The starting design is an antibody Fv that sits across strands and loops of a lysozyme inhibitor from Rhodobacterales, possibly one domain of that protein. Every structure and binding outcome here is a computed prediction, with no experiment behind it.

Target: MMRLALIPLLATLPLAAQAEEAAFTCRFTAECYEQEACGESTFTLTADLANERIATEFGDLIVVAVKREPGIKTLFATGEGAEYLMSVTPQGARLSSQLNKGPEVLTYFGACEGAFE

Starting design: VH: DVQLQESGPSLVKPSQTLSLTCSVTGDSISSGAWSWIRKFPGNRLEYMGYVTFAGVTGYNPSLKSRISITRDTSKNQYYLDLNSVTTEDTATYYCANVGRGYWGQGTLVTVSA VL: DIVLTQSPATLSVTPGNSVSLSCRASQSVYGGLHWYQQKSHESPRLLIKYADELVSGIPSRFRGRGRGTRFRLSINSVETEDFGMYFCQQRARAPLTFGGGTKLEIK

Numbering runs sequentially along each chain. Heavy Thr52, Phe53 and Val56 lie against the target surface around Thr25, Thr46 and Ala55, while heavy Arg100 pairs with target Asp60. Heavy Tyr47, heavy Tyr50 and light Leu96 surround target Glu57. Light Tyr30 rests on target Tyr33, Leu99 and Leu106, and light-chain charges meet target Glu31, Lys101 and Glu104. Each round is compared with the baseline, the best design so far.

Problem: Does mutating light tyrosine 50 to glycine bring about stronger predicted binding?

Solution: No; predicted binding roughly matches the baseline, which stays. In CDR-L2, the tyrosine hydrogen-bonds to target Glu80 and covers Gly81, whereas glycine only grazes target Lys101. The contacts do not explain why losing the ring costs so little.

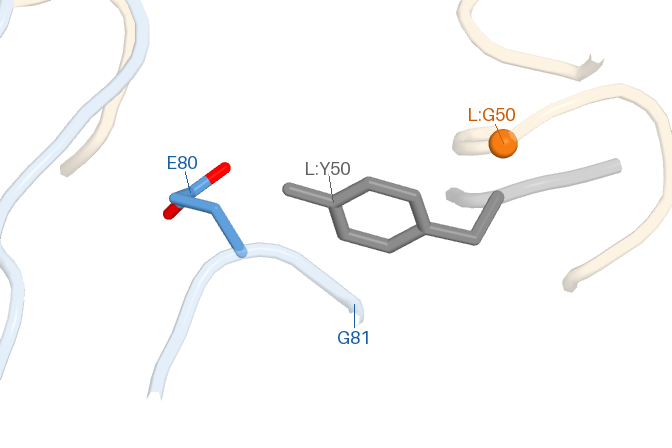
Light tyrosine 50 to glycine beside target Glu80 and Gly81, with the old side chain gray, the new residue orange and the target blue. Dashes in these pictures mark polar contacts in a single prediction; only those that persist from model to model count as bonds in the text.

Problem: Could light alanine 94 to aspartate, with light leucine 96 to asparagine, weaken the modelled interaction?

Solution: Yes, it likely weakens it, and the pair is dropped. In CDR-L3, Asp94 adds hydrogen bonds to target Ser41 and Thr42 but brings negative charge near Glu31 and Glu57. Asn96 hydrogen-bonds to target Glu57 but loses leucine's packing against it and Phe58. Repulsion, lost packing or both may outweigh the new bonds.

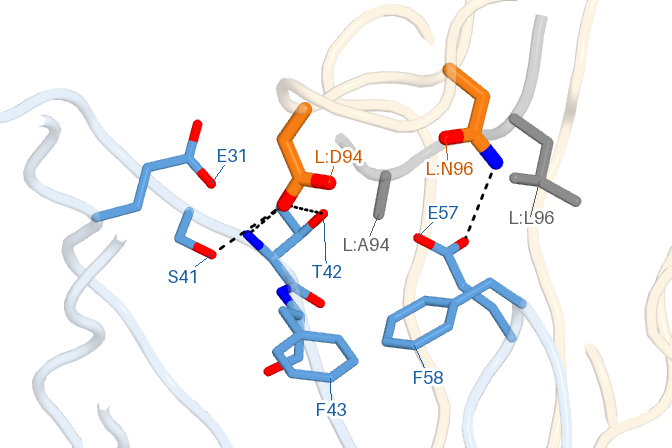
Light alanine 94 to aspartate and leucine 96 to asparagine near target Glu31, Thr42, Glu57 and Phe58.

Problem: Is the design a worse predicted binder after light glycine 32 to phenylalanine and light leucine 96 to isoleucine?

Solution: No, it is predicted to bind better, and both mutations enter the baseline. Phe32 in CDR-L1 reaches target Gly81 and Leu99, where glycine made no lasting contact. Ile96 preserves leucine's contacts with target Glu57 and Phe58, and light Arg93 gains a hydrogen bond to target Tyr33. The added nonpolar contact is a plausible cause, though neither mutation is isolated.

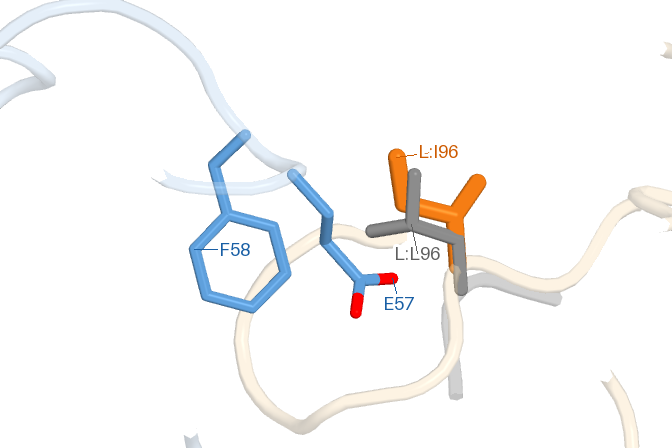
Light leucine 96 to isoleucine beside target Glu57 and Phe58.

Problem: Does predicted binding survive heavy glycine 32 to lysine and light arginine 93 to glutamine intact?

Solution: No, it weakens in the model, so neither is kept. Lys32 in CDR-H1 only brushes target Asp60, much as glycine does, and heavy Arg100 loses its salt bridge there. Gln93 gives up arginine's salt bridge to target Glu31 and hydrogen bond to Tyr33. Losing charge pairs on this acidic surface could explain the decline.

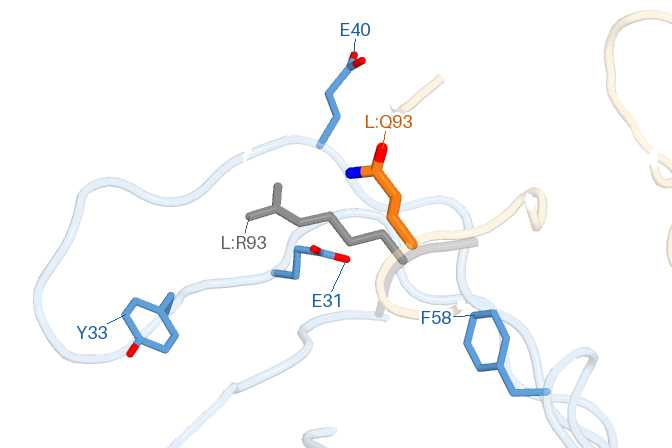
Light arginine 93 to glutamine near target Glu31, Tyr33, Glu40 and Phe58.

Problem: If we introduce heavy valine 56 to leucine, should we expect the binder to improve?

Solution: No, expect no meaningful change, and valine stays. In CDR-H2, valine touches target Thr25, and the longer leucine also reaches Arg27, Thr44 and Leu45. Heavy Tyr50 gains hydrogen bonds to target Thr44. Broader contact with this largely polar patch apparently adds little.

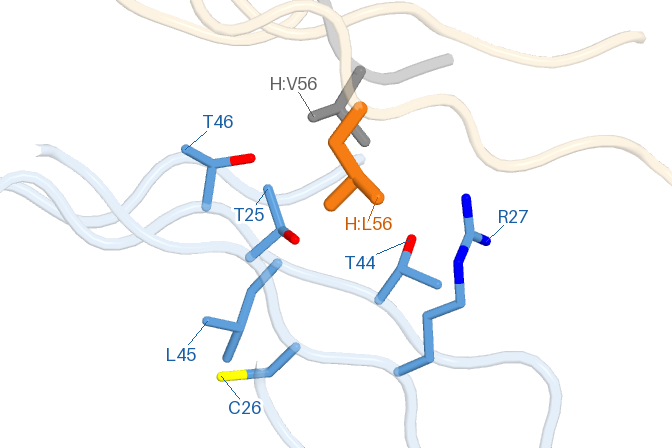
Heavy valine 56 to leucine against target Thr25, Arg27, Thr44 and Leu45.

Problem: True or false: light aspartate 52 to histidine, with light glutamate 53 to asparagine, would outperform the baseline in predicted binding.

Solution: False, the two are predicted to tie, and the baseline stands. Both CDR-L2 acids form salt bridges with target Lys101. His52 makes no lasting contact, and Asn53 only skims the lysine. These bridges may be worth little because water competes for the charges.

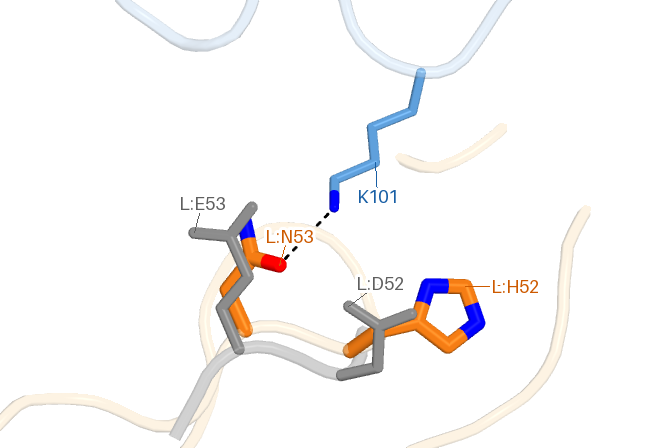
Light aspartate 52 to histidine and glutamate 53 to asparagine near target Lys101.

Problem: Does light isoleucine 96 to valine bring about stronger modelled binding?

Solution: No; modelled binding is about equal, and isoleucine remains. Valine keeps the backbone hydrogen bond to target Glu57 and still nestles against Glu57 and Phe58. Isoleucine's extra carbon seems dispensable.

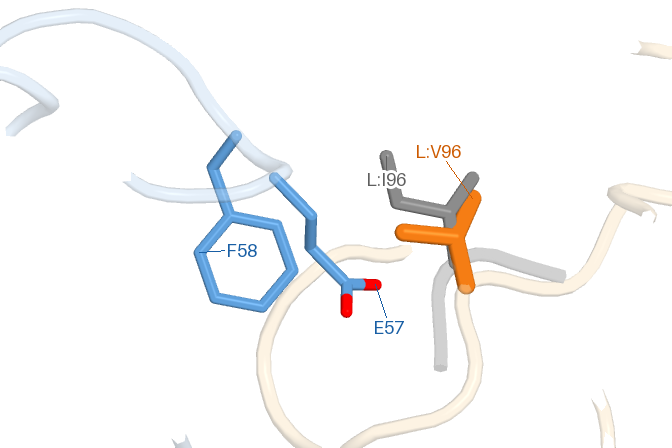
Light isoleucine 96 to valine beside target Glu57 and Phe58.

Problem: Could heavy alanine 33 to phenylalanine, with heavy arginine 100 to alanine, weaken the predicted interaction?

Solution: Yes, it likely does, and both are discarded. Phe33 in CDR-H1 presses against target Ala55, Thr56 and Glu57, which alanine only grazes. Ala100 in CDR-H3 loses the salt bridge to target Asp60, and heavy Thr52 loses its hold on target Thr46. The missing charge, crowding by the ring or both could be responsible.

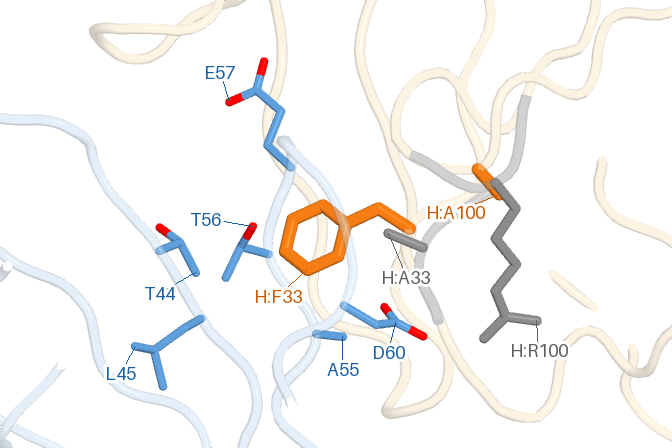
Heavy alanine 33 to phenylalanine and arginine 100 to alanine near target Ala55, Thr56, Glu57 and Asp60.

Problem: Is this a worse binder in the model after heavy glycine 101 to serine and light glycine 31 to alanine?

Solution: No, the model has it binding better, and both are carried forward. Heavy position 101 has no lasting target contact either way. Ala31 in CDR-L1 newly touches target Lys101, as does light Tyr50, and light Arg91 gains a salt bridge to target Glu80. Replacing glycines may also steady the loops, but the credit cannot be divided.

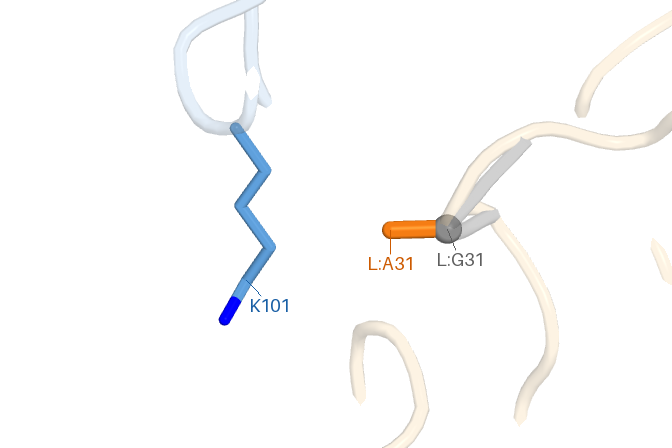
Light glycine 31 to alanine beside target Lys101.

Problem: Does modelled binding survive heavy glycine 32 to valine and light tyrosine 50 to glutamate intact?

Solution: No, it is predicted to weaken greatly, and the pair is rejected. Val32 presses on target Asp60, which glycine only brushes. Glu50 places negative charge where the ring lay against target Glu80, and light Arg91 loses its bridge to that residue. Since glycine is tolerated at light 50, repulsion is a likelier cause than ring loss, though Val32 may contribute.

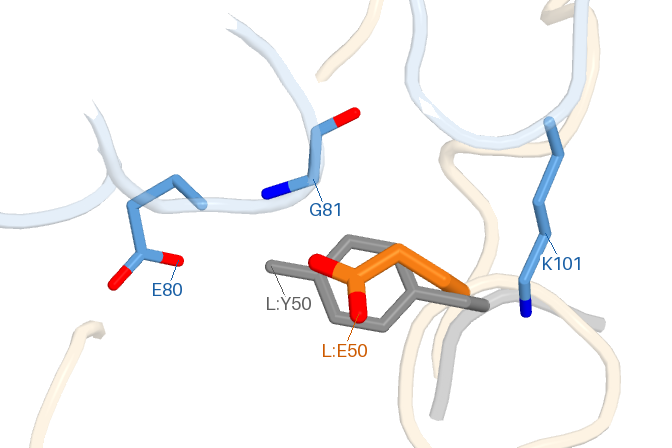
Light tyrosine 50 to glutamate near target Glu80, Gly81 and Lys101.

Problem: If we introduce light phenylalanine 32 to threonine and light arginine 93 to tryptophan, should we expect improvement?

Solution: No, expect a decline, so the baseline holds. The small Thr32 loses phenylalanine's contact with target Gly81 and Leu99. Trp93 leans on target Glu31 without offering it a positive charge, and loses arginine's hydrogen bond to Tyr33. Either loss could matter.

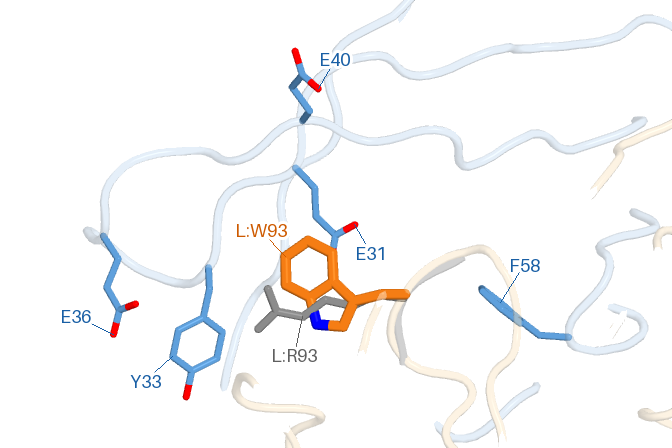
Light arginine 93 to tryptophan near target Glu31, Tyr33 and Phe58.

Problem: True or false: light glutamate 53 to arginine would outperform the baseline in modelled binding.

Solution: False, they are about level in the model, and glutamate stays. A salt bridge to target Lys101 gives way to like charges close together, while light Arg93 regains its bridge to target Glu31. Tolerance of both asparagine and arginine suggests that light 53 contributes little.

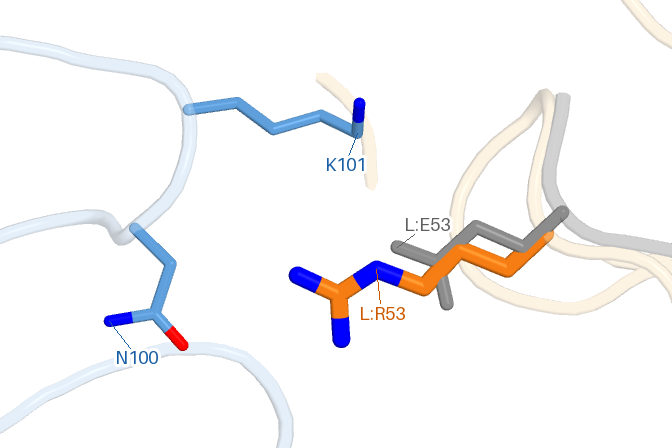
Light glutamate 53 to arginine near target Asn100 and Lys101.

Problem: Does heavy alanine 54 to serine bring about stronger predicted binding?

Solution: No; the prediction matches the baseline, which is retained. In CDR-H2, alanine skims target Ala23 and Thr46, and serine skims only Thr46. The hydroxyl finds no target partner, and heavy Thr52 loses its hydrogen bond to Thr46 at no evident cost.

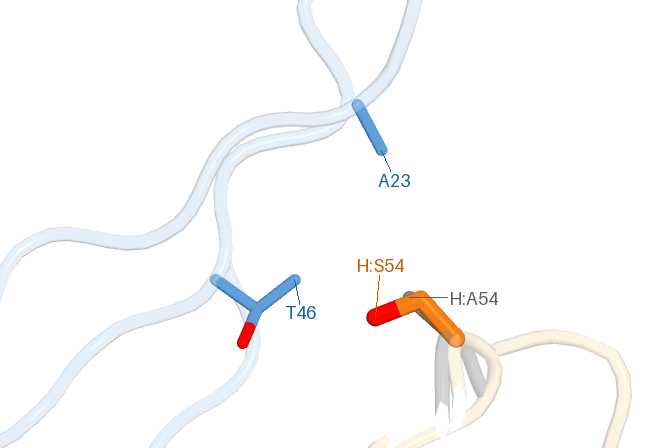
Heavy alanine 54 to serine near target Ala23 and Thr46.

Problem: Could light tyrosine 50 to glutamine weaken the modelled interaction?

Solution: Unlikely; it should stay similar, and tyrosine is kept. Glutamine trades the ring's contacts with target Glu80, Gly81 and Lys101 for a hydrogen bond to the Glu80 backbone. Light Arg91 loses its salt bridge here too, so that loss alone is unlikely to explain the glutamate round. Glutamate's charge and heavy Val32 remain the suspects.

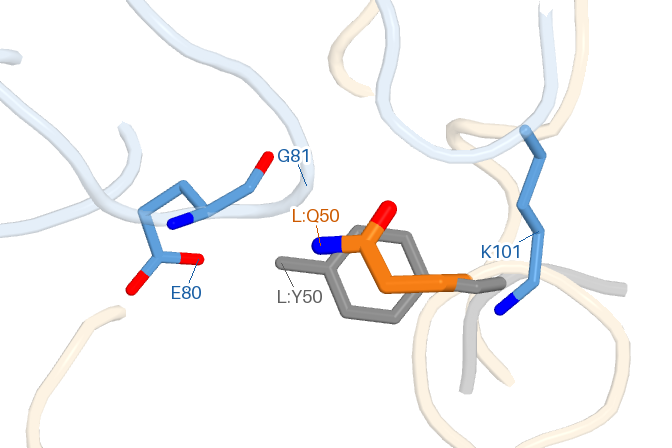
Light tyrosine 50 to glutamine near target Glu80, Gly81 and Lys101.

Problem: Is the design a worse predicted binder after heavy threonine 52 to aspartate?

Solution: No, it is predicted to bind better and becomes the baseline. Asp52 in CDR-H2 keeps the hydrogen bond to target Thr46 but sheds threonine's packing against Thr46 and Ala55. Elsewhere, light Arg93 bridges to target Glu31. Aspartate may accept the hydrogen bond more favorably, but the contacts do not clearly explain the gain.

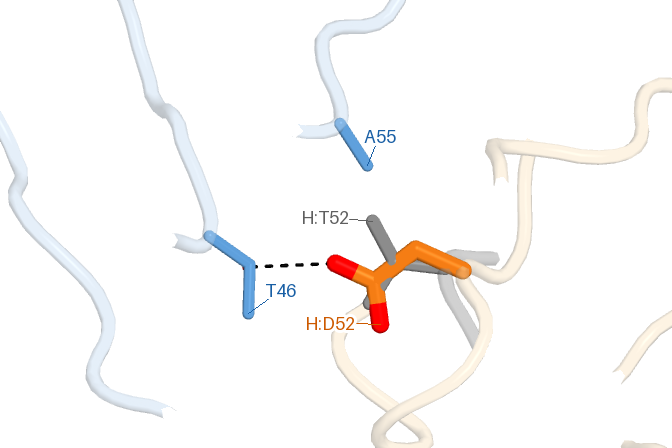
Heavy threonine 52 to aspartate beside target Thr46 and Ala55.

Problem: Does predicted binding survive light isoleucine 96 to lysine intact?

Solution: Yes, intact in the model, but with no gain, so isoleucine stays. Lysine loses contact with target Phe58, yet lies along Glu57 and hydrogen-bonds to its backbone. Its long carbon chain may stand in for isoleucine there, which the shorter asparagine does not do.

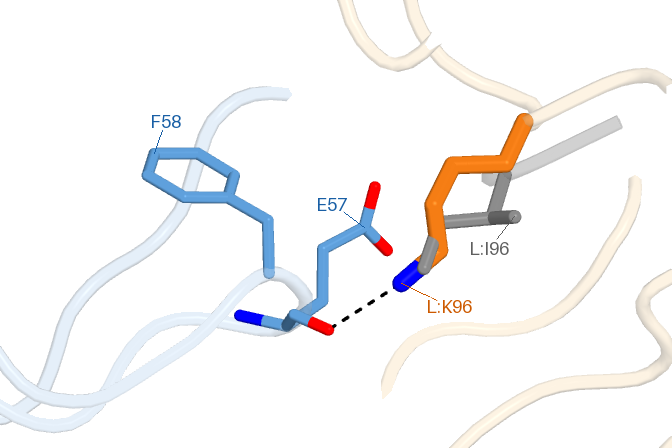
Light isoleucine 96 to lysine beside target Glu57 and Phe58.

Problem: If we introduce heavy aspartate 52 to serine and heavy valine 56 to leucine, should we expect improvement?

Solution: No, expect no meaningful change, and neither is adopted. Ser52 keeps the hydrogen bond to target Thr46 and fits against it, while Leu56 again extends from Thr25 to Arg27, Thr44 and Leu45. Light Arg93 loses its bridge to target Glu31. Negative charge at heavy 52 seems unnecessary, at least alongside leucine.

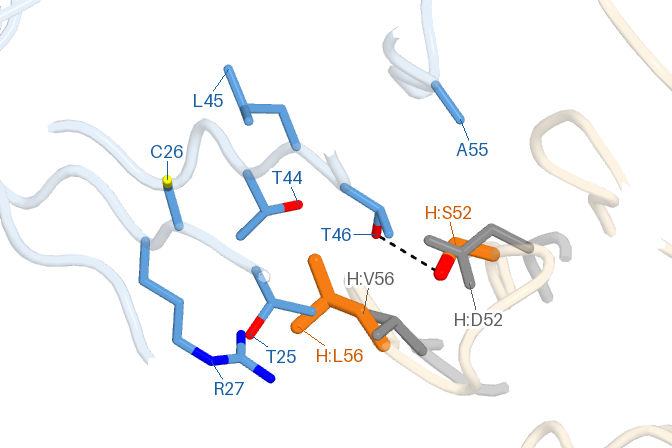
Heavy aspartate 52 to serine and valine 56 to leucine near target Thr25, Arg27, Thr44 and Thr46.

The best design overall carries heavy Asp52 and Ser101 with light Ala31, Phe32 and Ile96. It is predicted to bind far better than the start, with a confidently modelled interface.

Final design: VH: DVQLQESGPSLVKPSQTLSLTCSVTGDSISSGAWSWIRKFPGNRLEYMGYVDFAGVTGYNPSLKSRISITRDTSKNQYYLDLNSVTTEDTATYYCANVGRSYWGQGTLVTVSA VL: DIVLTQSPATLSVTPGNSVSLSCRASQSVYAFLHWYQQKSHESPRLLIKYADELVSGIPSRFRGRGRGTRFRLSINSVETEDFGMYFCQQRARAPITFGGGTKLEIK

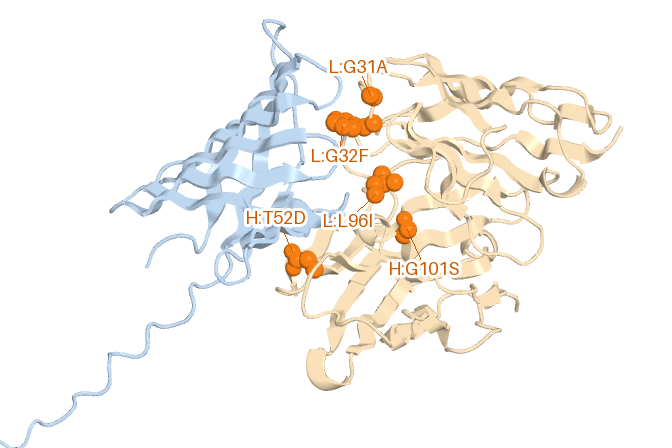
The final complex, with the target pale blue, the binder pale orange and side chains that differ from the start as orange spheres.

The predictions favor nonpolar contact from CDR-L1, with light Tyr30 and Phe32 around target Leu99 and light Ala31 against target Lys101. They favor a side chain at light 96 that lies along target Glu57, and a small hydrogen-bonding residue at heavy 52 facing target Thr46, where aspartate beats threonine. Arginines at heavy 100 and light 93 suit target Asp60 and Glu31. Apart from heavy 52, however, the evidence for gains and losses comes from paired mutations. Heavy Phe53 and light Arg67 and Arg91 also carry contacts but are untested.

Light 52 and 53 and heavy 54 and 56 tolerate the changes tried, and light 50 accepts small or neutral replacements. The predictions argue, again from pairs, against acids at light 50 or 94 near the target's glutamates, added bulk at heavy 32 or 33, and removing the arginines that face Asp60 and Glu31.